# Editing a minibinder against FlgA

A glycine in a short loop between two strands marks this site on FlgA, the flagellar basal body P-ring formation protein of Lelliottia. A 77-residue minibinder lays its third strand alongside one of those strands and rests its second helix nearby.

Target sequence: MIYRVLSLSVPRYGKLFFRFTLTASLLSFAAASFAAPPTPASARKQVHSRVQQAASDAIRQEAQRSRWEDYQAKLNLFIPSEISQYAPCGVPLTVSMPNGERLDLRRLRFDVRCESANGWEVAVTVKPDIYLSVLMAKNTLERGHVLGASDITLKKFNISNLRSGYVTHPDDVVGLTLKRRVRELQPISMSQLDSPVMVERGQRVLMIADQDGVEARTMGIASKKGRKGEMIKVKNESSEREVTAIVSDMGVVRTSLSAKN

Starting binder sequence: MSLKEKLSEALKEAAREEFQKVAEREYKKVNWKVEPEDDNTLIARSEDGKGEYFLRLKDPGGKFDYKSIVKKFYEEF

The two are predicted to dock like this:
Amino acid sequence: MIYRVLSLSVPRYGKLFFRFTLTASLLSFAAASFAAPPTPASARKQVHSRVQQAASDAIRQEAQRSRWEDYQAKLNLFIPSEISQYAPCGVPLTVSMPNGERLDLRRLRFDVRCESANGWEVAVTVKPDIYLSVLMAKNTLERGHVLGASDITLKKFNISNLRSGYVTHPDDVVGLTLKRRVRELQPISMSQLDSPVMVERGQRVLMIADQDGVEARTMGIASKKGRKGEMIKVKNESSEREVTAIVSDMGVVRTSLSAKN
Amino acid sequence: MSLKEKLSEALKEAAREEFQKVAEREYKKVNWKVEPEDDNTLIARSEDGKGEYFLRLKDPGGKFDYKSIVKKFYEEF
């Protein structure tokens, strides 16, 4: 099937709503009953609980984006000592990440605000320890070696302190040639491998965008050659918009759309 | 038809309608038809044979704002 792209200008978007009649008998969440008020927590405990939740959510979102199949995360929270001088917040805390769109898995930063009349604000740092099964060399492998399945093993490794990249799927690396020596029981990264060219400059490629459970596909023209995992610009044939995408397979690139506000 | 299937069809129809509206608004000279391809896929085709746009719904019973998603594909993709 040949995919083609709509050449579309920016349209005005009208609101539509769904009508659901007589089919809304889904067992919804139980209505929250009013429980007894919780024992007043210290401001430190409030911040700890709220930031731990926010950090866990951020890591879960990253795991979905990076398609981690299995991971364990330990969260190390660093709450400033000044919090001990604050009264507990009487309203729900407001938590935001100052970087917004970028996650640094070595260090997450949260701004926590109590927005009452005599409120306060603290900055909390979270240093996660994220353990993930990654590919490692069983034995030292020399430059020029062609990776076989027998050369590699999967082991849990703390990727949070890893300065180089890592790889989690054998199929991404088996058959590739080492560009550099890899020592025994070191994680393997794509930068150590001569990955194949999967997209040529000017090649007509399949563009795939995945957003919130919907996948859209259309055709584009690659601006340069690309190897697996490499980010390249691809021009949508119909809209002529240039989109940054990751080379995922022979003649295939993937991107995601910006978050909606 | 089960409740899940009825909800899935309603969500798919909403996505089809929004795609159809935007296509007709932006391309007045070319008619578009948005039709189901299989249980979880919509295809938009132009009558002049030059356009084909493929939408796969990974979880039709999910809680997604398909109108907003389709519009965003138009504006960014």

All structures and binding outcomes here come from computation, and none is measured. Each round edits the reference, meaning the best design so far, and is compared with it.

## Round 1: Loop position 64

Is the effect of p.Phe64Tyr on affinity positive, negative, or null? The predicted effect is positive. Binder Phe64 rests against target Gly213, while tyrosine, the same ring with a hydroxyl added, also reaches target Val214. The broader contact may help, although the binder also shifts and its Lys58 loses a salt bridge to target Asp210. This variant becomes the reference.

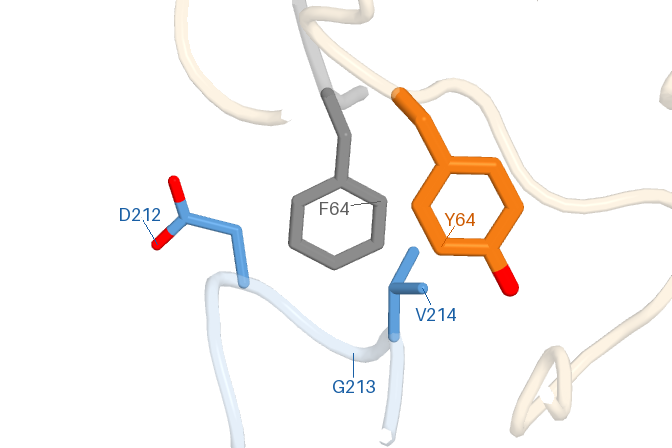
The p.Phe64Tyr edit, with the old side chain gray, the new one orange, and target Asp212, Gly213 and Val214 blue. Here and below, any dashes link polar atoms that lie close in one sampled model; the text counts only contacts that most of the models share.

## Round 2: Loop position 49

If you tried p.Gly49Thr, what would you anticipate for binding? A large improvement is predicted. Glycine grazes target Ser238 and Ser239, and threonine only Ser238, so local contacts do not explain it.

Elsewhere, binder Tyr53 and Tyr64 gain contact with target Thr218 and Asp212 respectively, and binder Arg56 forms a salt bridge to target Glu215. Some packing on target Gly213 and Val214 disappears. Threonine is less flexible than glycine and may steady the loop. Thr49 joins Tyr64 in the reference.

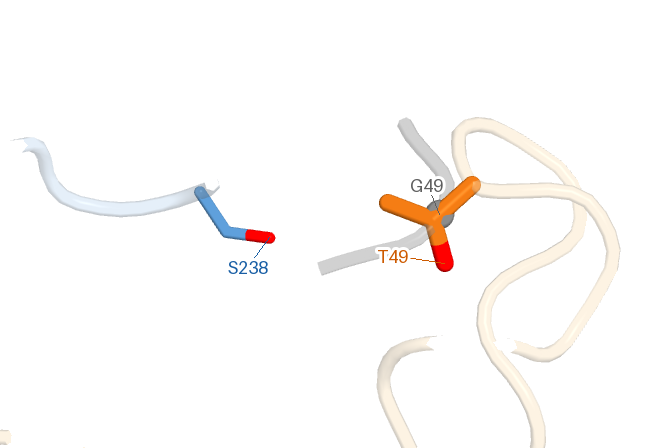
The p.Gly49Thr edit near target Ser238, with the old binder overlaid on the new pose.

## Round 3: Helix position 74

Would p.Tyr74Ile strengthen the binder's grip? No, the modelled grip is much weaker, and the reference stays. Both the aromatic tyrosine and the smaller, branched isoleucine hydrogen-bond to target Arg241 through their backbone. Binder Ile69 leaves target Gln211 while binder Lys58 settles against target Gly213, modest changes that hardly account for the drop.

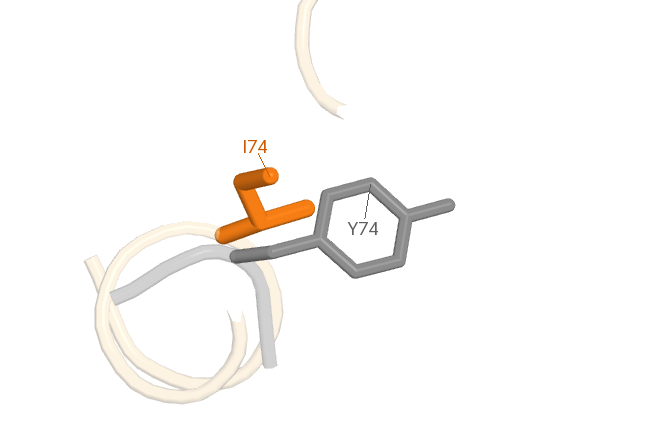
The p.Tyr74Ile edit, with no target residue near enough to draw.

## Round 4: Helix positions 72 and 76

What does p.Lys72Tyr/p.Glu76Asn do to the interaction? It loosens it greatly in the prediction. Binder Lys72 hydrogen-bonds to target Gln211 and the Ser258 backbone and lies against Leu257, whereas tyrosine only leans on Gln211. Binder Glu76 touches target Leu257, hydrogen-bonds to Ser258 and forms a salt bridge with Lys260. The shorter, neutral asparagine merely brushes target Arg241 and Val243.

Losing this polar network probably matters, but the pair alone cannot divide the blame. Neither edit is kept.

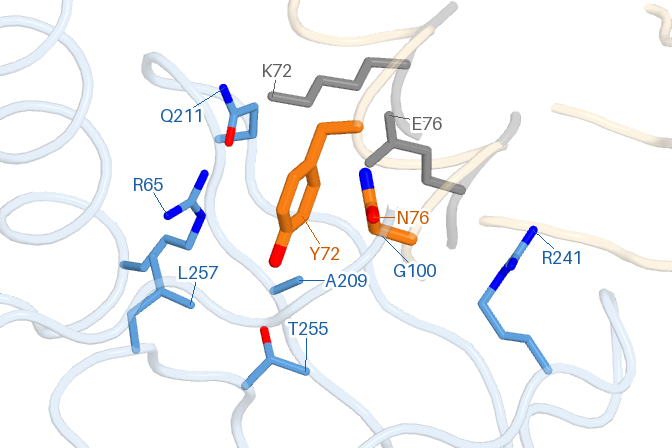
The p.Lys72Tyr/p.Glu76Asn edits among target residues including Gln211, Arg241 and Leu257.

## Round 5: Strand position 54 and loop position 64

For p.Phe54Tyr/p.Tyr64His, which way does binding move? Predicted binding moves far downward, so the pair is set aside. Binder Tyr54 keeps phenylalanine's contacts with target Arg217 and adds a hydrogen bond. The smaller His64, however, finds no steady partner where tyrosine meets target Arg60 and Asp212. Binder Ile69 and Phe73 also part from target Gln211. An extra hydrogen bond need not mean a better interface overall.

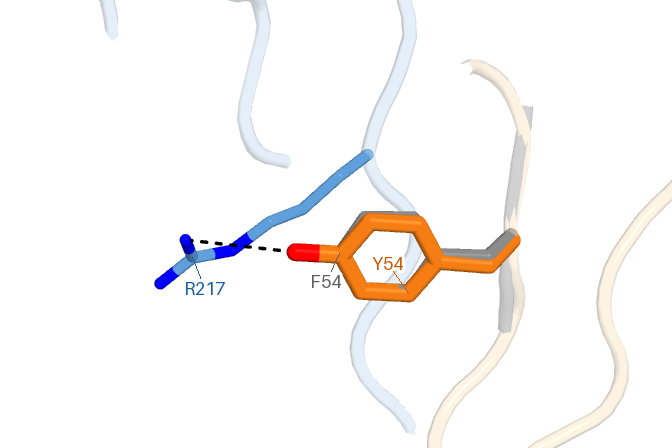
The p.Phe54Tyr edit beside target Arg217.

## Round 6: Loop position 64

Is p.Tyr64Trp positive, negative, or neutral for affinity? It is computed to be strongly negative. Tyrosine lies against target Arg60 and Asp212, but the tryptophan variant cannot be placed reliably. The larger ring may fit poorly, though that remains a guess without a trustworthy structure. Tyr64 stays.

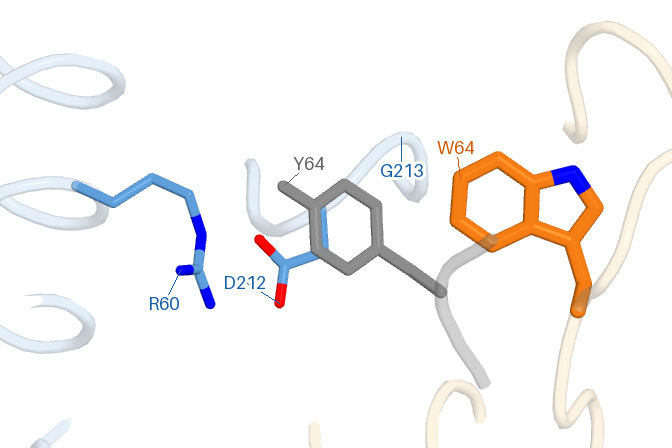
The p.Tyr64Trp variant overlaid on the earlier pose, with target Arg60, Asp212 and Gly213.

## Round 7: Helix position 72

What would you expect from p.Lys72Ile? A steep decline in binding is predicted, and lysine is retained. Isoleucine lacks the long reach and amino group suited to hydrogen-bonding with target Gln211 and Ser258. That is a plausible cause, but this variant's pose is too uncertain to reveal its contacts.

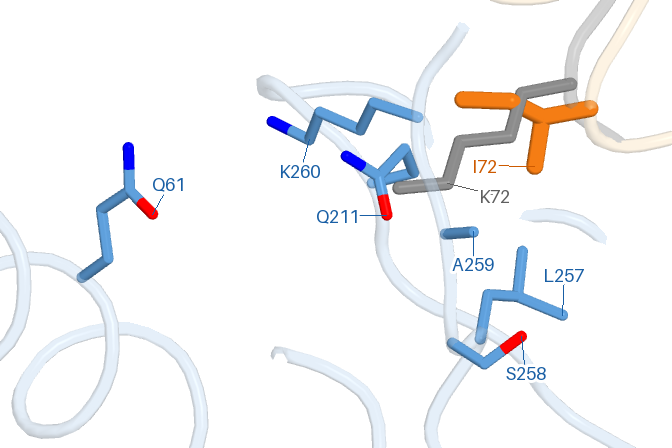
The p.Lys72Ile edit with nearby target residues including Gln211, Leu257 and Ser258.

## Round 8: Helix position 76

Would p.Glu76Tyr give a firmer hold on the target? No, the predicted hold is far weaker. Glutamate's hydrogen bonds to target Ser258 and salt bridge to Lys260 give way to glancing contacts with Arg241, Ser258 and Asn261. The binder shifts, and its Lys72 also loses its bond to target Ser258. A bulky neutral ring seems a poor substitute for the carboxylate, and Glu76 stays.

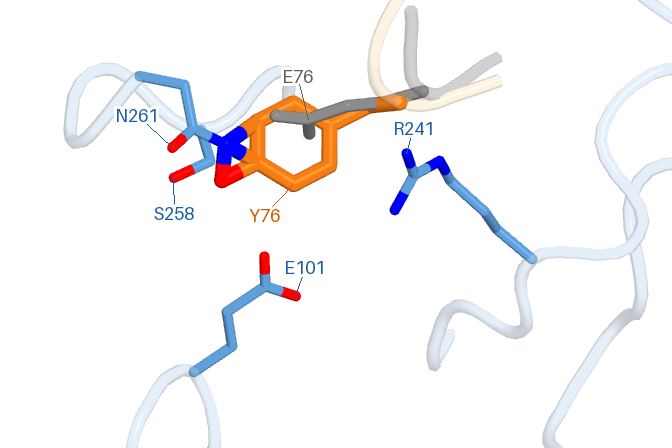
The p.Glu76Tyr edit near target Arg241, Ser258 and Asn261, with the old binder overlaid on the new pose.

## Round 9: Helix position 76

What does p.Glu76Asn alone do to the interaction? It loosens the modelled interaction sharply and is not kept. The pose moves, and asparagine only skims target Arg241, abandoning Leu257, Ser258 and Lys260. This half of the round 4 pair is therefore harmful by itself. Polarity appears insufficient here without glutamate's length or charge.

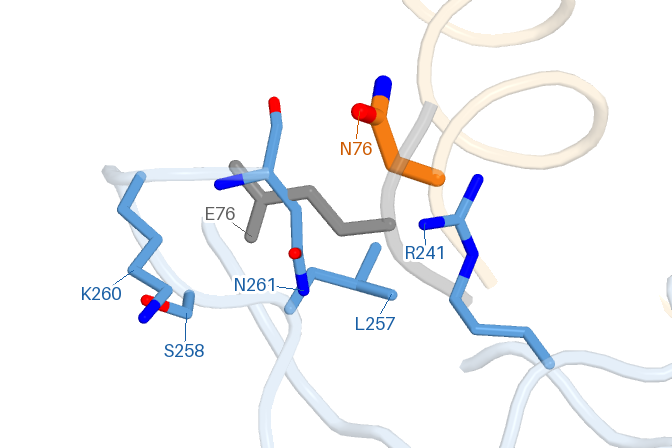
The p.Glu76Asn edit with target Arg241, Leu257, Ser258, Lys260 and Asn261.

## Round 10: Strand position 56

In which direction does p.Arg56Lys take binding? Predicted binding goes steeply down. Lysine preserves the backbone hydrogen bond to target Glu215 but loses the salt bridge, and binder Tyr64, Ile69 and Lys72 each shed a packing contact. Arginine's longer reach and broad charged tip probably suit Glu215 better, despite the like charge of target Arg217 nearby. Arg56 remains.

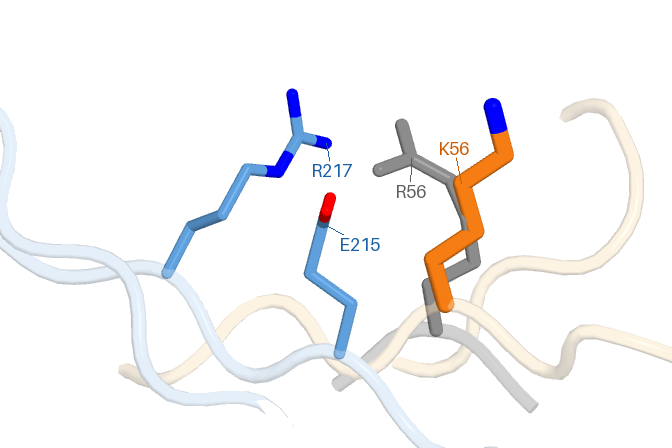
The p.Arg56Lys edit beside target Glu215 and Arg217.

## Round 11: Terminal position 77

Is the effect of p.Phe77Met positive, negative, or null? For predicted affinity it is strongly negative, so Phe77 stays. Its ring nestles among target Met207, Ile208, Ala209, Ala216, Thr218 and Thr255. Methionine reaches only Met207 and Ala209, although the backbone bonds to target Asn236 and Ser239 survive. This largely nonpolar pocket seems better filled by a broad ring than by a slender chain.

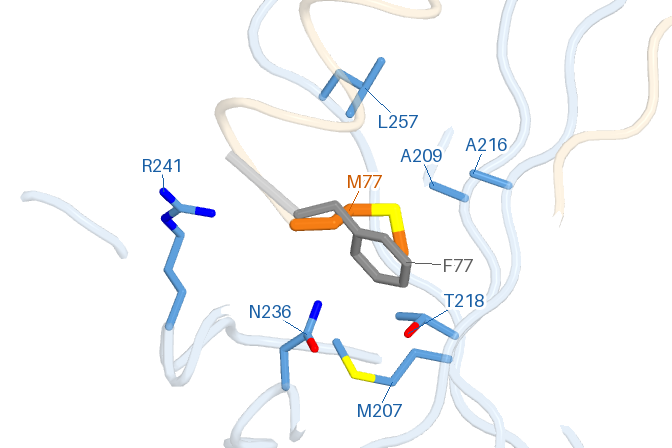
The p.Phe77Met edit near target Met207, Ala209, Ala216 and Thr218, with the old binder overlaid on the new pose.

## Round 12: Loop position 64

What outcome would you anticipate for p.Tyr64Ile? Computed binding declines greatly. Isoleucine loses tyrosine's contact with target Arg60 and scarcely reaches Asp212. Together with the other variants here, this suggests that both the size of tyrosine's ring and its polar tip suit the spot. The reference keeps Tyr64.

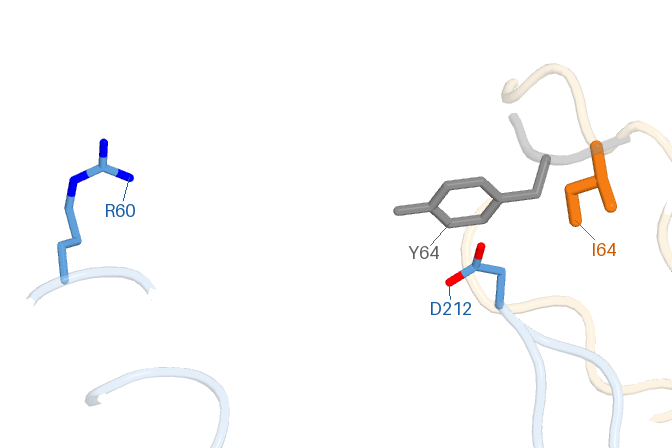
The p.Tyr64Ile edit with target Arg60 and Asp212.

## Round 13: Loop position 58 and helix position 69

Would p.Lys58Asp/p.Ile69Leu strengthen the grip? No, it is predicted to weaken it greatly. Binder Asp58 keeps the backbone bond to target Gly213 and adds packing there. Binder Leu69 retains target Gln211 and Val214 but loses Asp212, and the salt bridge from binder Arg56 to target Glu215 breaks. Either a negative charge near this acidic stretch or the altered branching at position 69 could be responsible. Both edits are dropped.

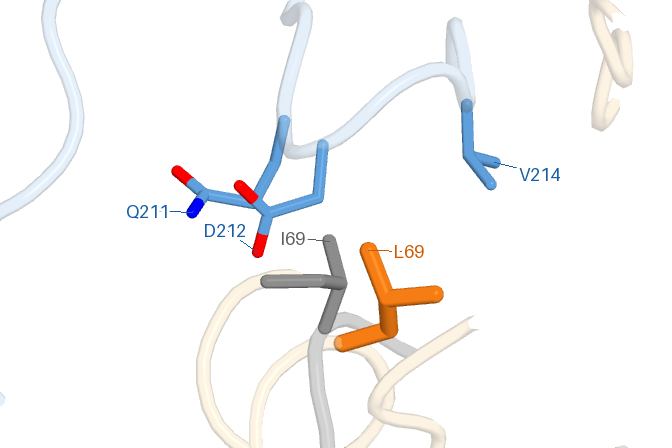
The p.Ile69Leu edit beside target Gln211, Asp212 and Val214.

## Round 14: Helix position 69

How does p.Ile69Lys affect the interaction? The modelled interaction becomes much looser. Lysine still touches target Gln211 and Asp212, even forming a salt bridge with the latter, but gives up isoleucine's contact with Val214. Charged groups pay a price for shedding water, so the new pair may not repay the lost nonpolar fit. Ile69 is retained.

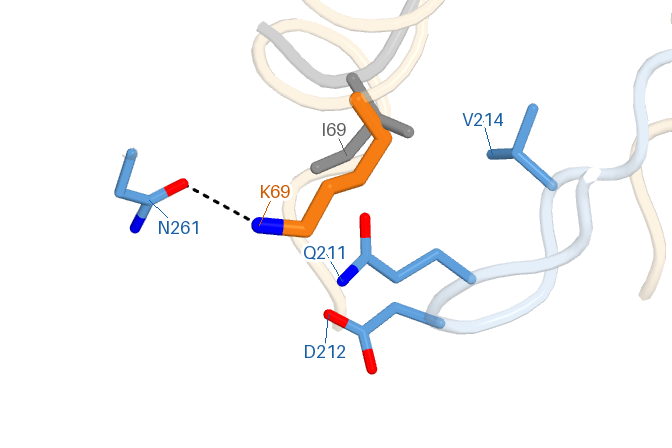
The p.Ile69Lys edit with target Gln211, Asp212, Val214 and Asn261.

## Round 15: Helix position 66

Which way does binding go with p.Tyr66Val? It falls sharply in the prediction, and tyrosine stays. Tyr66 only grazes target Val214, and valine has no consistent target contact, so the interface offers little explanation. Valine is smaller and a poor helix former, and it may unsettle the binder's own fold.

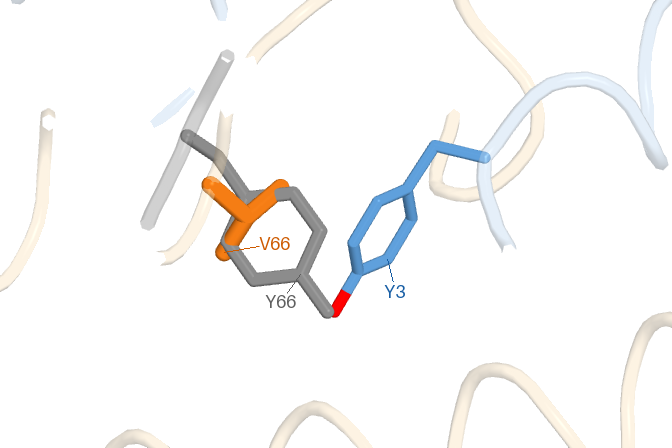
The p.Tyr66Val edit near target Tyr3, with the old binder overlaid on the new pose.

## Round 16: Loop position 58 and helix position 72

Is p.Lys58Thr/p.Lys72Tyr positive, negative, or neutral for affinity? The prediction is strongly negative. Binder Thr58 adds packing and another hydrogen bond at target Gly213. Binder Tyr72 trades lysine's hydrogen bonds and its contact with target Leu257 for packing against Ala209 and Gln211. The pose shifts, and binder Phe73 loses target Ala209 and Leu257. The new ring may displace its neighbour, but neither edit is isolated, and neither is kept.

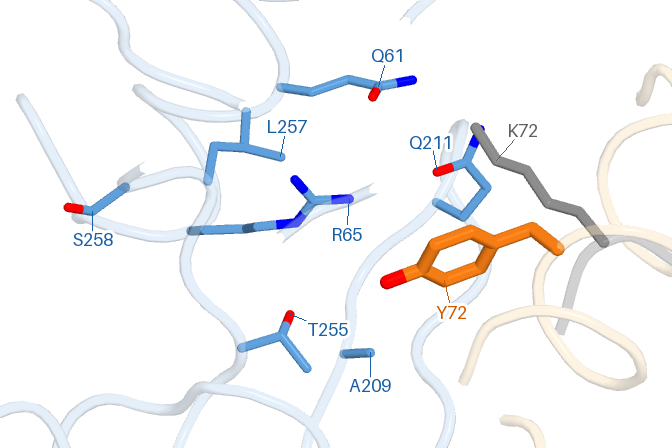
The p.Lys72Tyr edit among target residues including Ala209, Gln211, Leu257 and Ser258.

## Round 17: Helix position 72

If you tried p.Lys72Ala, what would you expect? A large decline in binding is predicted. Alanine still touches target Gln211 and Leu257, but the hydrogen bonds to Gln211 and Ser258 vanish. Packing rearranges elsewhere, and binder Arg56 loses its salt bridge. Since a small replacement fares badly just as larger ones do, lysine's long reach and polar tip probably matter. Lys72 stays.

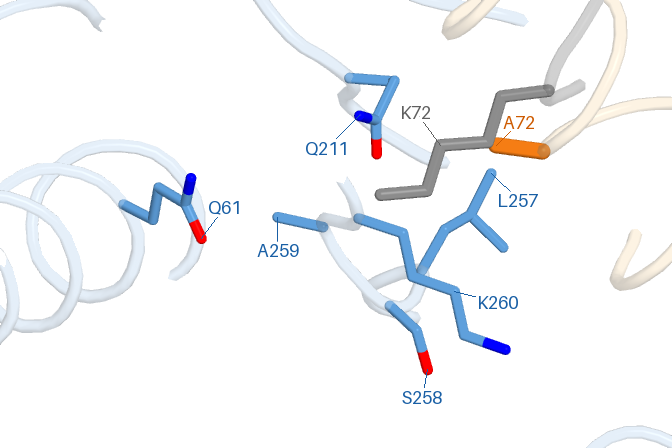
The p.Lys72Ala edit with nearby target residues including Gln211, Leu257 and Ser258.

## Round 18: Strand position 54 and helix position 74

Would p.Phe54Arg/p.Tyr74Ile strengthen the binder's grip? Yes, predicted binding strengthens, and both edits enter the reference. Binder Arg54 keeps the backbone bond to target Arg217 but loses phenylalanine's packing there, while binder Ile74 keeps the backbone bond to target Arg241.

Because p.Tyr74Ile alone fares much worse in round 3, Arg54 appears to make the difference, at least alongside Ile74. The contacts do not show why, and Arg54 is untested by itself.

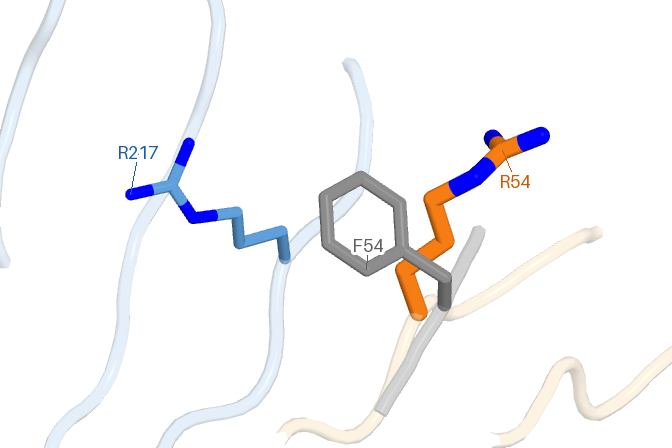
The p.Phe54Arg edit beside target Arg217.

## The best design and what FlgA wants

The round 18 variant is the best overall. It carries p.Gly49Thr/p.Phe54Arg/p.Phe64Tyr/p.Tyr74Ile, has a confidently modelled interface, and is predicted to bind far better than the start.

Final sequence: MSLKEKLSEALKEAAREEFQKVAEREYKKVNWKVEPEDDNTLIARSEDTKGEYRLRLKDPGGKYDYKSIVKKFIEEF

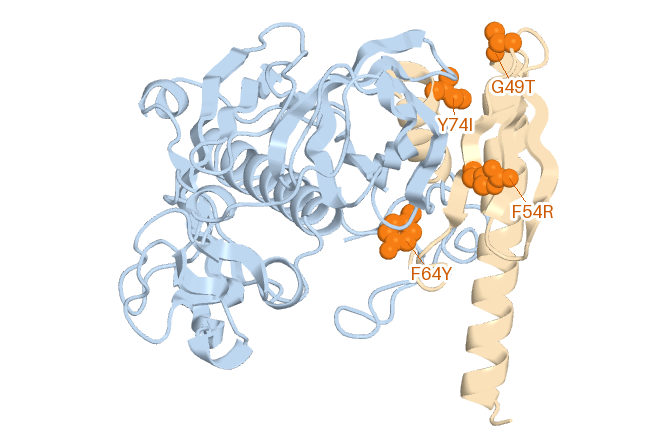
The final complex, with the target pale blue, the binder pale orange, and side chains that differ from the start as orange spheres.

The predictions favor a binder whose backbone at positions 54, 56 and 58 pairs with target Arg217, Glu215 and Gly213, with arginine at 56 adding a salt bridge. Beside this pairing, they favor nonpolar side chains: binder Ile69 and Phe73 cover target Val214, and the ring of binder Phe77 fills the pocket around target Met207 and Ala216. Near target Leu257 and Ser258, they prefer the long, charged, hydrogen-bonding side chains of binder Lys72 and Glu76. Tyrosine is the best residue tried at binder position 64, next to target Asp212.

Binder Thr49, Tyr66 and the combination of Arg54 with Ile74 are also favored, for less visible reasons. The predictions argue against Ile74 without Arg54, a positive charge at 69, and shorter or aromatic replacements at 72 and 76. They also discourage seemingly mild swaps, such as lysine at 56 or methionine at 77, which keep a side chain's general character but lose its fit.